# Designing an antibody interface against a putative pre-16S rRNA nuclease

The target is a putative pre-16S rRNA nuclease from Gammaproteobacteria, possibly a single domain of the protein. Its binding site spans strands and the helices and loops beside them. The binder is an antibody Fv.

Target sequence: MENILAIDYGEKRVGLALASARSKIPTPYKTITVKSQNQLLNEIHGIIIEWNVNLIVLGIPKKNKQEKLSMKILDFSKKIKDKSKVKIEFIDEDYSSTYAESILIEQRQQGRKKKVKKEEIDRIAATIILQSWLENELL

Starting Fv: VH: EVQLLESGGGLVQPGGSLRLSCAASGLTLSKHAMTWVRQAPGKGLEWVSGIERTDIVIYYADSVKGRFTISRDNSKNTLYLQMNSLRAEDTAVYYCAKDRQRYGNLDYWGQGTLVTVSS VL: DIQMTQSPSSLSASVGDRVTITCRSSQGINNYLAWYQQKPEKAPQSLIYAASTLESGVPSRFSGSGSGTDFTLTISNLQPEDFATYYCQQTLSYPYTFGGGTKVEIK

Predicted structure:
Amino acid sequence: MENILAIDYGEKRVGLALASARSKIPTPYKTITVKSQNQLLNEIHGIIIEWNVNLIVLGIPKKNKQEKLSMKILDFSKKIKDKSKVKIEFIDEDYSSTYAESILIEQRQQGRKKKVKKEEIDRIAATIILQSWLENELL
Amino acid sequence: EVQLLESGGGLVQPGGSLRLSCAASGLTLSKHAMTWVRQAPGKGLEWVSGIERTDIVIYYADSVKGRFTISRDNSKNTLYLQMNSLRAEDTAVYYCAKDRQRYGNLDYWGQGTLVTVSS
Amino acid sequence: DIQMTQSPSSLSASVGDRVTITCRSSQGINNYLAWYQQKPEKAPQSLIYAASTLESGVPSRFSGSGSGTDFTLTISNLQPEDFATYYCQQTLSYPYTFGGGTKVEIK
């Protein structure tokens, strides 16, 4: 079973979501706390093997003032490709964390959750990235 | 029906410039990764440049880096290749093509436009 | 850059023959390998993607196999319309390099 991994890259935390290529239902998966780039790459490689990931969807900001982050994301993508031989596709994600936060705030107002945790936002943002990519594939 | 139509080819002297256009119909260019491929007369296919769905992720072959610029105008649904500082080895038929999502192969091709660089 | 070595560079065959074309990558590319058919004076057409998946409308006499570094295009029961030049391409990592091509000619 081939799986698609979506990544919401951050310098301190990395949010992850998964979908199978068959069901195409994106699910929040994990948040990785970044201690070093080598540690991050090793954890991502392990997930690629464990889940038989054959495609990574990587969110990248559009705006020029985020240029330093975009360069880090591109460098990260090259390192994953070199290590894991997994194809990477990019998608615009300028507002995924804001949208993820608004969803969780709405759930809190409806009495579903008491607190909004940063790691939860990261996973939801990755899920939004994957959903957006899947919607384009289905067209 | 998807169609890609290249234009802007012609004869140009070394050091000159030319802009190729690729007009698309039957697809929305901004939703797809796009590629330029060239083929010198009697030779094989050479990948030239690609642009991802995000316009900020752009790649070039080393042979054209710094001289060629890929771009698109989403309001005109048109892909461009600006070619500067042209050389004799740039002589080729230039094709635009659409990348297949996920697998990256070129599933739709234009018919090509000929660029001849002659001193 | 990932180099793609395609062989043979040309071959001659008769209608009805089985022909085999090989493509090798300088490093592992998983199944990110495509095959194209190009007839004289025409644009290439996509034939196979993901190493073995036929494009819609491609006759079943075409097949692709392989993964990693070694890939094969096979044409069974060669037909007159199959005389063309065939290219492989890796689609894992930019630049998405092509093989040198294999010209299939009438004997």

All structures and effects on binding described here come from computation, not experiment. Numbering runs sequentially along each chain, without an antibody numbering scheme. Binder residues carry the label VH or VL, and unlabelled residues belong to the target.

At the start, CDR-H2 lies against I60, L74 and F90, CDR-H3 reaches L55 and W133, and VL gathers around K87. Each variant is built on the baseline, the best design up to that point.

## 1. VH Y103->W

VH Y103, in CDR-H3, only grazes K87 and E89. With VH Y103->W, the modelled complex seems far more tightly bound, and this variant becomes the baseline.

The tryptophan also makes only glancing contact, now including target N54. Elsewhere, VH Q101 and the backbone of VH K31 gain hydrogen bonds to N136. The larger ring may help settle the surrounding loops, since its own contacts hardly explain the gain.

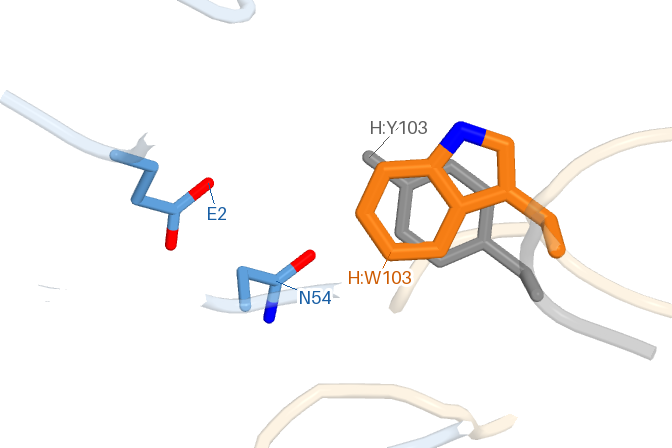
VH Y103->W near target E2 and N54, with the old side chain gray, the new one orange and target residues blue. In every panel, a dashed line is a polar contact in that particular model; a bond that most other predictions lack is treated as absent in the text.

## 2. VH K31->R + VH T54->N + VL S93->D + VL Y94->R

VH K31 in CDR-H1 hydrogen-bonds to N136 through its backbone, and VH T54 in CDR-H2 rests on I60. VL S93 and VL Y94, in CDR-L3, make no lasting contact. Against the baseline, this variant wins on predicted affinity, and all four mutations are carried forward.

VL D93 forms a salt bridge with K81, and VL R94 forms one with E89, despite sitting near the positive K87. VH N54 hydrogen-bonds to D92. VH R31 has no stable partner, and VH Q101 loses its bonds to W133 and N136. The new polar pairings plausibly outweigh the losses, but this comparison cannot divide the credit.

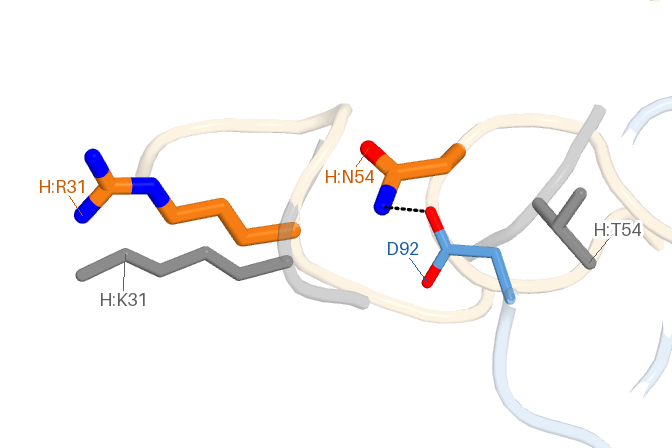
VH T54->N and VH K31->R with target D92, the old binder superimposed on the new pose.

## 3. VH I56->K + VH V57->I + VH R102->F + VL Y96->E

In CDR-H2, VH I56 lies against I60, F90, I91 and D92, and VH V57 against L74 and F90. VH R102 in CDR-H3 hydrogen-bonds to target N54 and contacts L55, W133 and E137. VL Y96 in CDR-L3 hydrogen-bonds to K87 and E89. Introducing these mutations is predicted to lower binding sharply, so the baseline stays.

No reliable bound structure emerges. Lysine brings charge to a largely hydrophobic patch, and phenylalanine cannot supply arginine's hydrogen bond. Either could matter, but neither is isolated.

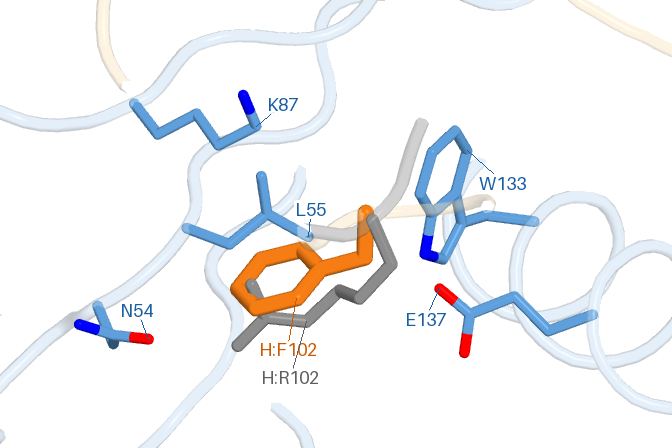
VH R102->F, overlaid on the baseline pose, with target N54, L55, K87, W133 and E137.

## 4. VH E52->Y + VH R102->N + VL Y32->D + VL Y96->P

VH E52 in CDR-H2 sits near the similarly charged E89. VL Y32 in CDR-L1 hydrogen-bonds to target N54, including its backbone, and leans on N54 and K87. VH R102 and VL Y96 have the contacts just described. With these mutations, predicted affinity drops steeply, and none is kept.

The Fv's placement becomes uncertain. Any relief from removing the charge near E89 is perhaps overwhelmed by shortening three contacting side chains at once.

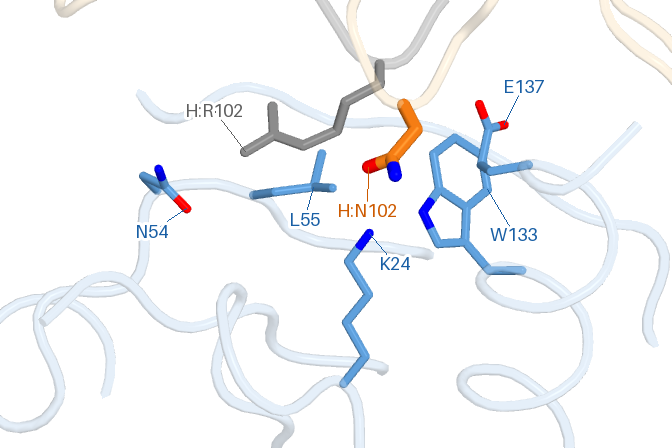
VH R102->N with target K24, N54, L55, W133 and E137.

## 5. VL Y96->E

Here VL Y96, the hydrogen-bonding partner of K87 and E89, changes alone. The variant is expected to show binding about on par with the baseline, which is retained.

Glutamate forms a salt bridge with K87 but gives up the bond to E89. VL Q27 gains a hydrogen bond to K85, while VL Y32 loses one to target N54. The exchanges appear to balance, suggesting that this mutation alone does not account for the loss in variant 3.

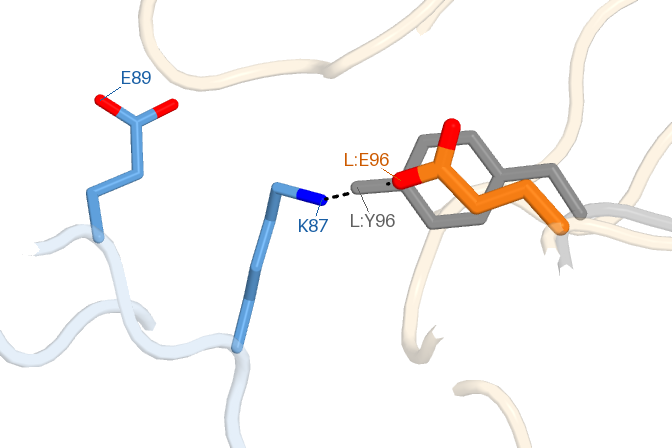
VL Y96->E beside target K87 and E89.

## 6. VL D93->A

VL D93 pairs with K81 on a target helix. Following VL D93->A, the Fv is predicted to bind much more weakly, and the aspartate stays.

The model no longer finds a dependable binding arrangement. Alanine removes the carboxylate, so the salt bridge is probably an important anchor. The earlier designs bind in the model with serine here, however, so this dependence may be particular to the present baseline.

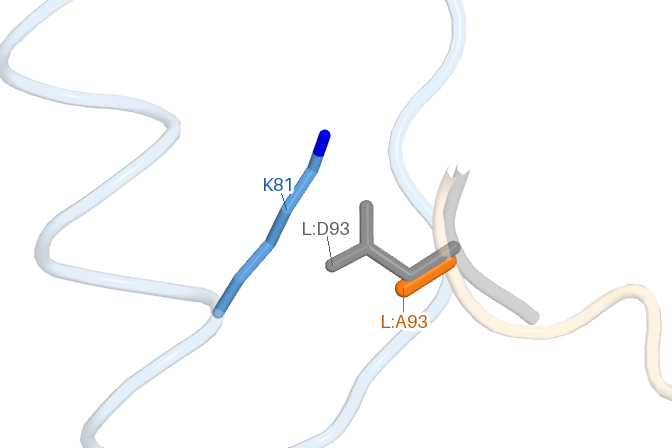
VL D93->A, overlaid on the baseline pose, with target K81.

## 7. VH I56->Y + VL N30->F + VL Y32->F + VL R94->D

VH I56 covers the patch around F90. In CDR-L1, VL N30 brushes target N54 and VL Y32 hydrogen-bonds to it. VL R94 pairs with E89. With these mutations, the computed complex seems far more loosely bound, and the baseline is unchanged.

There is no trustworthy structure to inspect. Aspartate could repel E89, phenylalanine lacks tyrosine's hydroxyl, and the added rings might crowd the interface. These possibilities cannot be separated.

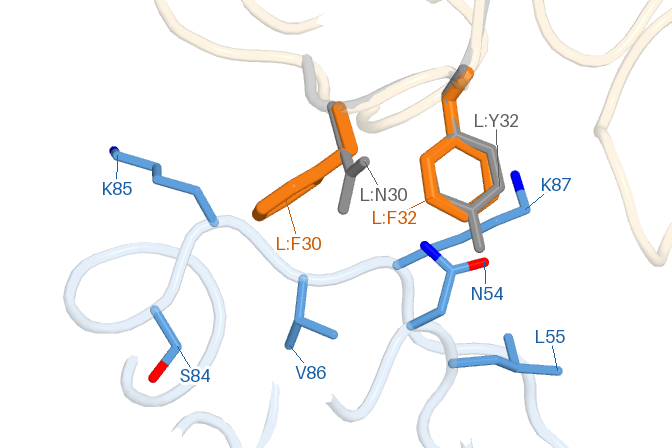
VL Y32->F and VL N30->F, overlaid on the baseline pose, with target N54, L55 and S84 to K87.

## 8. VH R102->I + VH G104->A + VL L92->W + VL R94->K

VH R102 spans target N54, L55, W133 and E137, while VH G104 skims K87. In CDR-L3, VL L92 rests on K85, V86 and K87, and VL R94 pairs with E89. Against the baseline, this variant loses heavily on predicted affinity and is set aside.

VH I102 keeps only L55 and W133, VL W92 loses K87, and VH A104 remains peripheral. VL K94 finds no stable partner despite retaining a positive charge. VH I56 also leaves I60, F90 and I91. New packing on L139 and by VH N54 on I60 apparently cannot offset these combined losses.

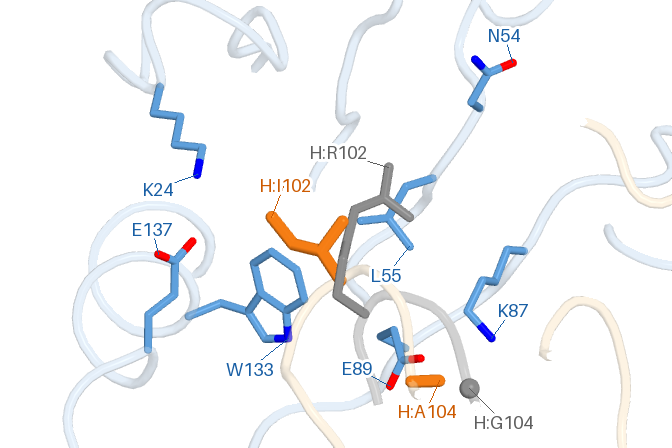
VH R102->I and VH G104->A with target K24, N54, L55, K87, E89, W133 and E137.

## 9. VL Y96->L

VL Y96 offers its hydroxyl to K87 and E89. Introducing leucine is expected to lower binding, so tyrosine remains.

Leucine makes no persistent target contact. VH I56 shifts from F90 and I91 toward K63, and VL Y32 loses a hydrogen bond, although VH R102 gains a salt bridge with E2. Given that glutamate is tolerated, the likely shortcoming is the lack of a polar group for K87.

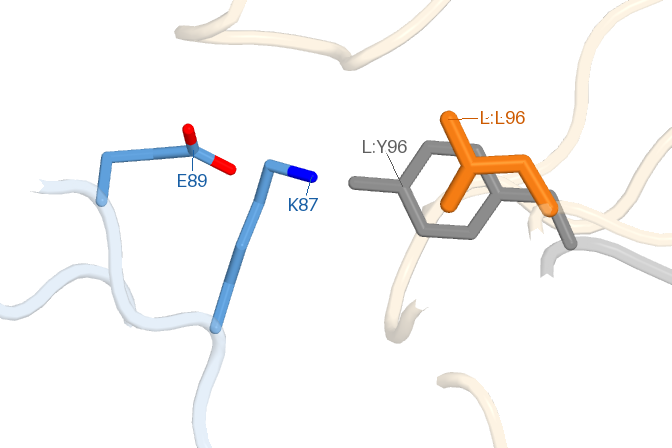
VL Y96->L beside target K87 and E89.

## 10. VL Y32->L

VL Y32 combines hydrogen bonding to target N54 with packing against N54 and K87. If it becomes leucine, computed affinity falls sharply, and the baseline holds.

The bound orientation is now poorly defined. Leucine lacks both the flat ring and the hydroxyl, and either may be needed. The result suggests that replacing this tyrosine also contributes to the losses in variants 4 and 7.

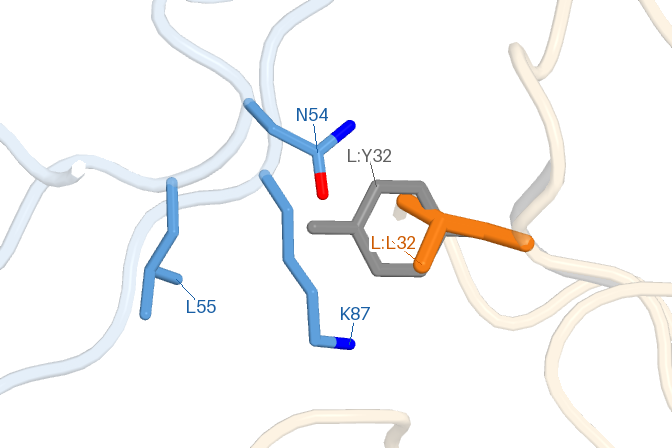
VL Y32->L, overlaid on the baseline pose, with target N54, L55 and K87.

## 11. VH V57->F

VH V57 nestles against the hydrophobic L74 and F90. The phenylalanine variant is predicted to show much weaker binding than the baseline and is not kept.

The ring retains both partners and adds I60, while VH I56 loses I60. It may crowd its neighbour, though this small exchange does not fully explain so large a drop.

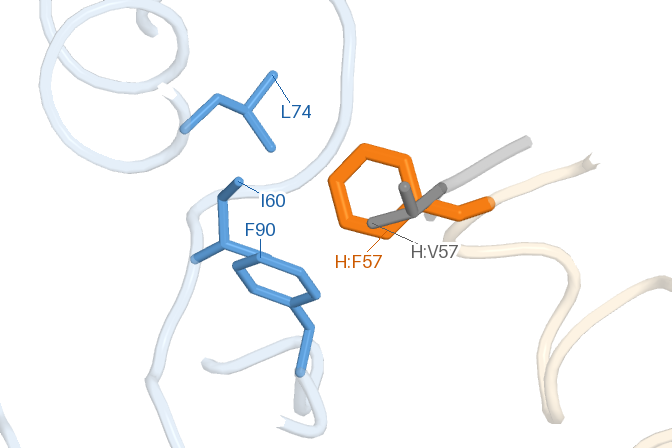
VH V57->F with target I60, L74 and F90.

## 12. VL L92->Q

VL L92 lies along the target loop formed by K85, V86 and K87. Following VL L92->Q, the Fv binds more weakly in the model, so leucine stays.

Glutamine makes only light contact with that loop. VH I56 loses F90 and I91, and VH V57 loses L74, despite new hydrogen bonds from VH Q101 to the F90 backbone and from VL Y32 to E2. Leucine probably suits the valine and the lysines' hydrocarbon stems better than an amide does.

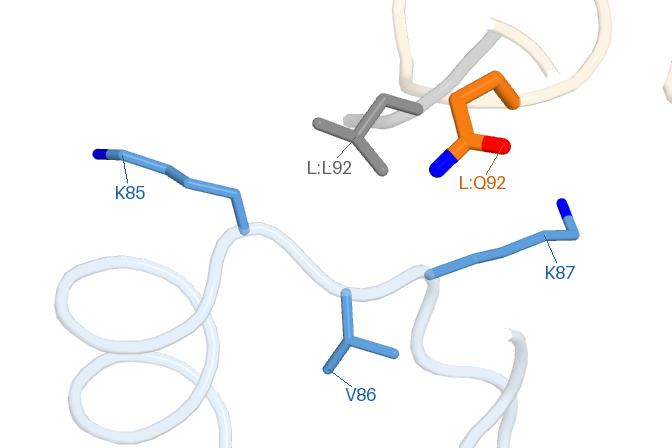
VL L92->Q beside target K85, V86 and K87.

## 13. VH Q101->I + VH G104->A + VL G28->N + VL D93->Y

In CDR-H3, VH Q101 hydrogen-bonds to E89 and rests against E89 and W133, while VH G104 lightly touches K87. VL G28 in CDR-L1 grazes K85, and VL D93 pairs with K81. With these mutations, the predicted complex seems far more loosely bound, and none is adopted.

The prediction settles on no convincing pose. Losing the K81 salt bridge could suffice, as variant 6 suggests, but the other changes may contribute.

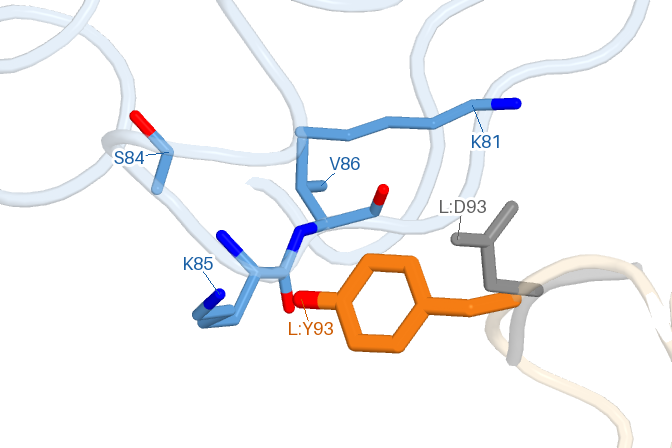
VL D93->Y, overlaid on the baseline pose, with target K81, S84, K85 and V86.

## 14. VL Y96->A

VL Y96 reaches both K87 and E89. Against the baseline, the alanine variant loses on predicted affinity and is dropped.

Alanine holds neither partner, and VH I56 loses its packing on I60, F90 and I91. As with leucine, removing a polar contact in VL seems to disturb the seating of VH too.

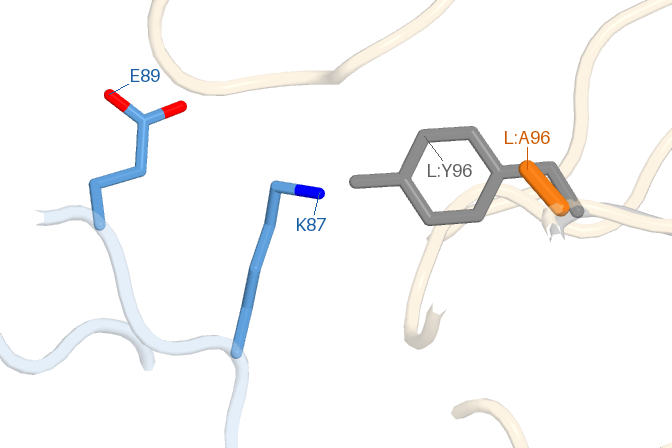
VL Y96->A beside target K87 and E89.

## What this target wants from a binder

The best design is variant 2, carrying VH K31->R + VH T54->N + VH Y103->W + VL S93->D + VL Y94->R. Its interface is modelled with confidence, and its predicted binding is far stronger than that of the starting Fv.

Final Fv: VH: EVQLLESGGGLVQPGGSLRLSCAASGLTLSRHAMTWVRQAPGKGLEWVSGIERNDIVIYYADSVKGRFTISRDNSKNTLYLQMNSLRAEDTAVYYCAKDRQRWGNLDYWGQGTLVTVSS VL: DIQMTQSPSSLSASVGDRVTITCRSSQGINNYLAWYQQKPEKAPQSLIYAASTLESGVPSRFSGSGSGTDFTLTISNLQPEDFATYYCQQTLDRPYTFGGGTKVEIK

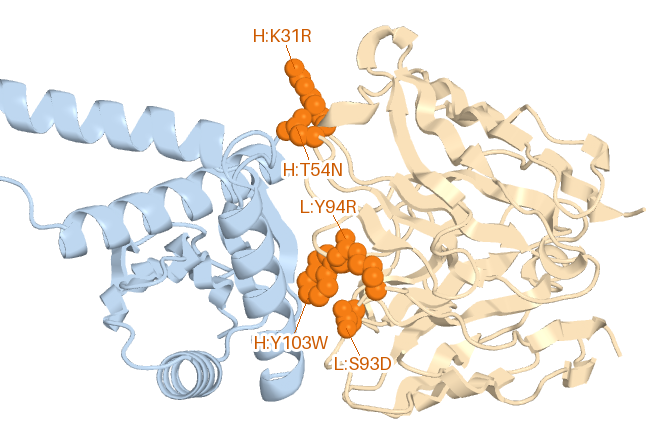
The final complex, with the target pale blue, the binder pale orange and side chains changed from the start as orange spheres.

In VL, the predictions favor an acidic side chain at 93 facing K81, tyrosine at 32 against target N54 and K87, and leucine at 92 along K85 to K87. VL 96 appears to need a polar partner for K87, with tyrosine and glutamate about equal.

In VH, they favor tryptophan over tyrosine at 103 and a compact hydrophobic residue at 57 against L74 and F90. VH N54, VH I56, VH Q101, VH R102 and VL R94 also carry the modelled interface, supplying polar groups for target N54, E89 and D92 and packing around F90 and W133. Their individual importance is less certain because none is changed alone.

The predictions argue against removing the charge at VL 93, replacing VL Y32 with an aliphatic residue, making VL 92 polar, making VL 96 nonpolar, or placing a bulky ring at VH 57.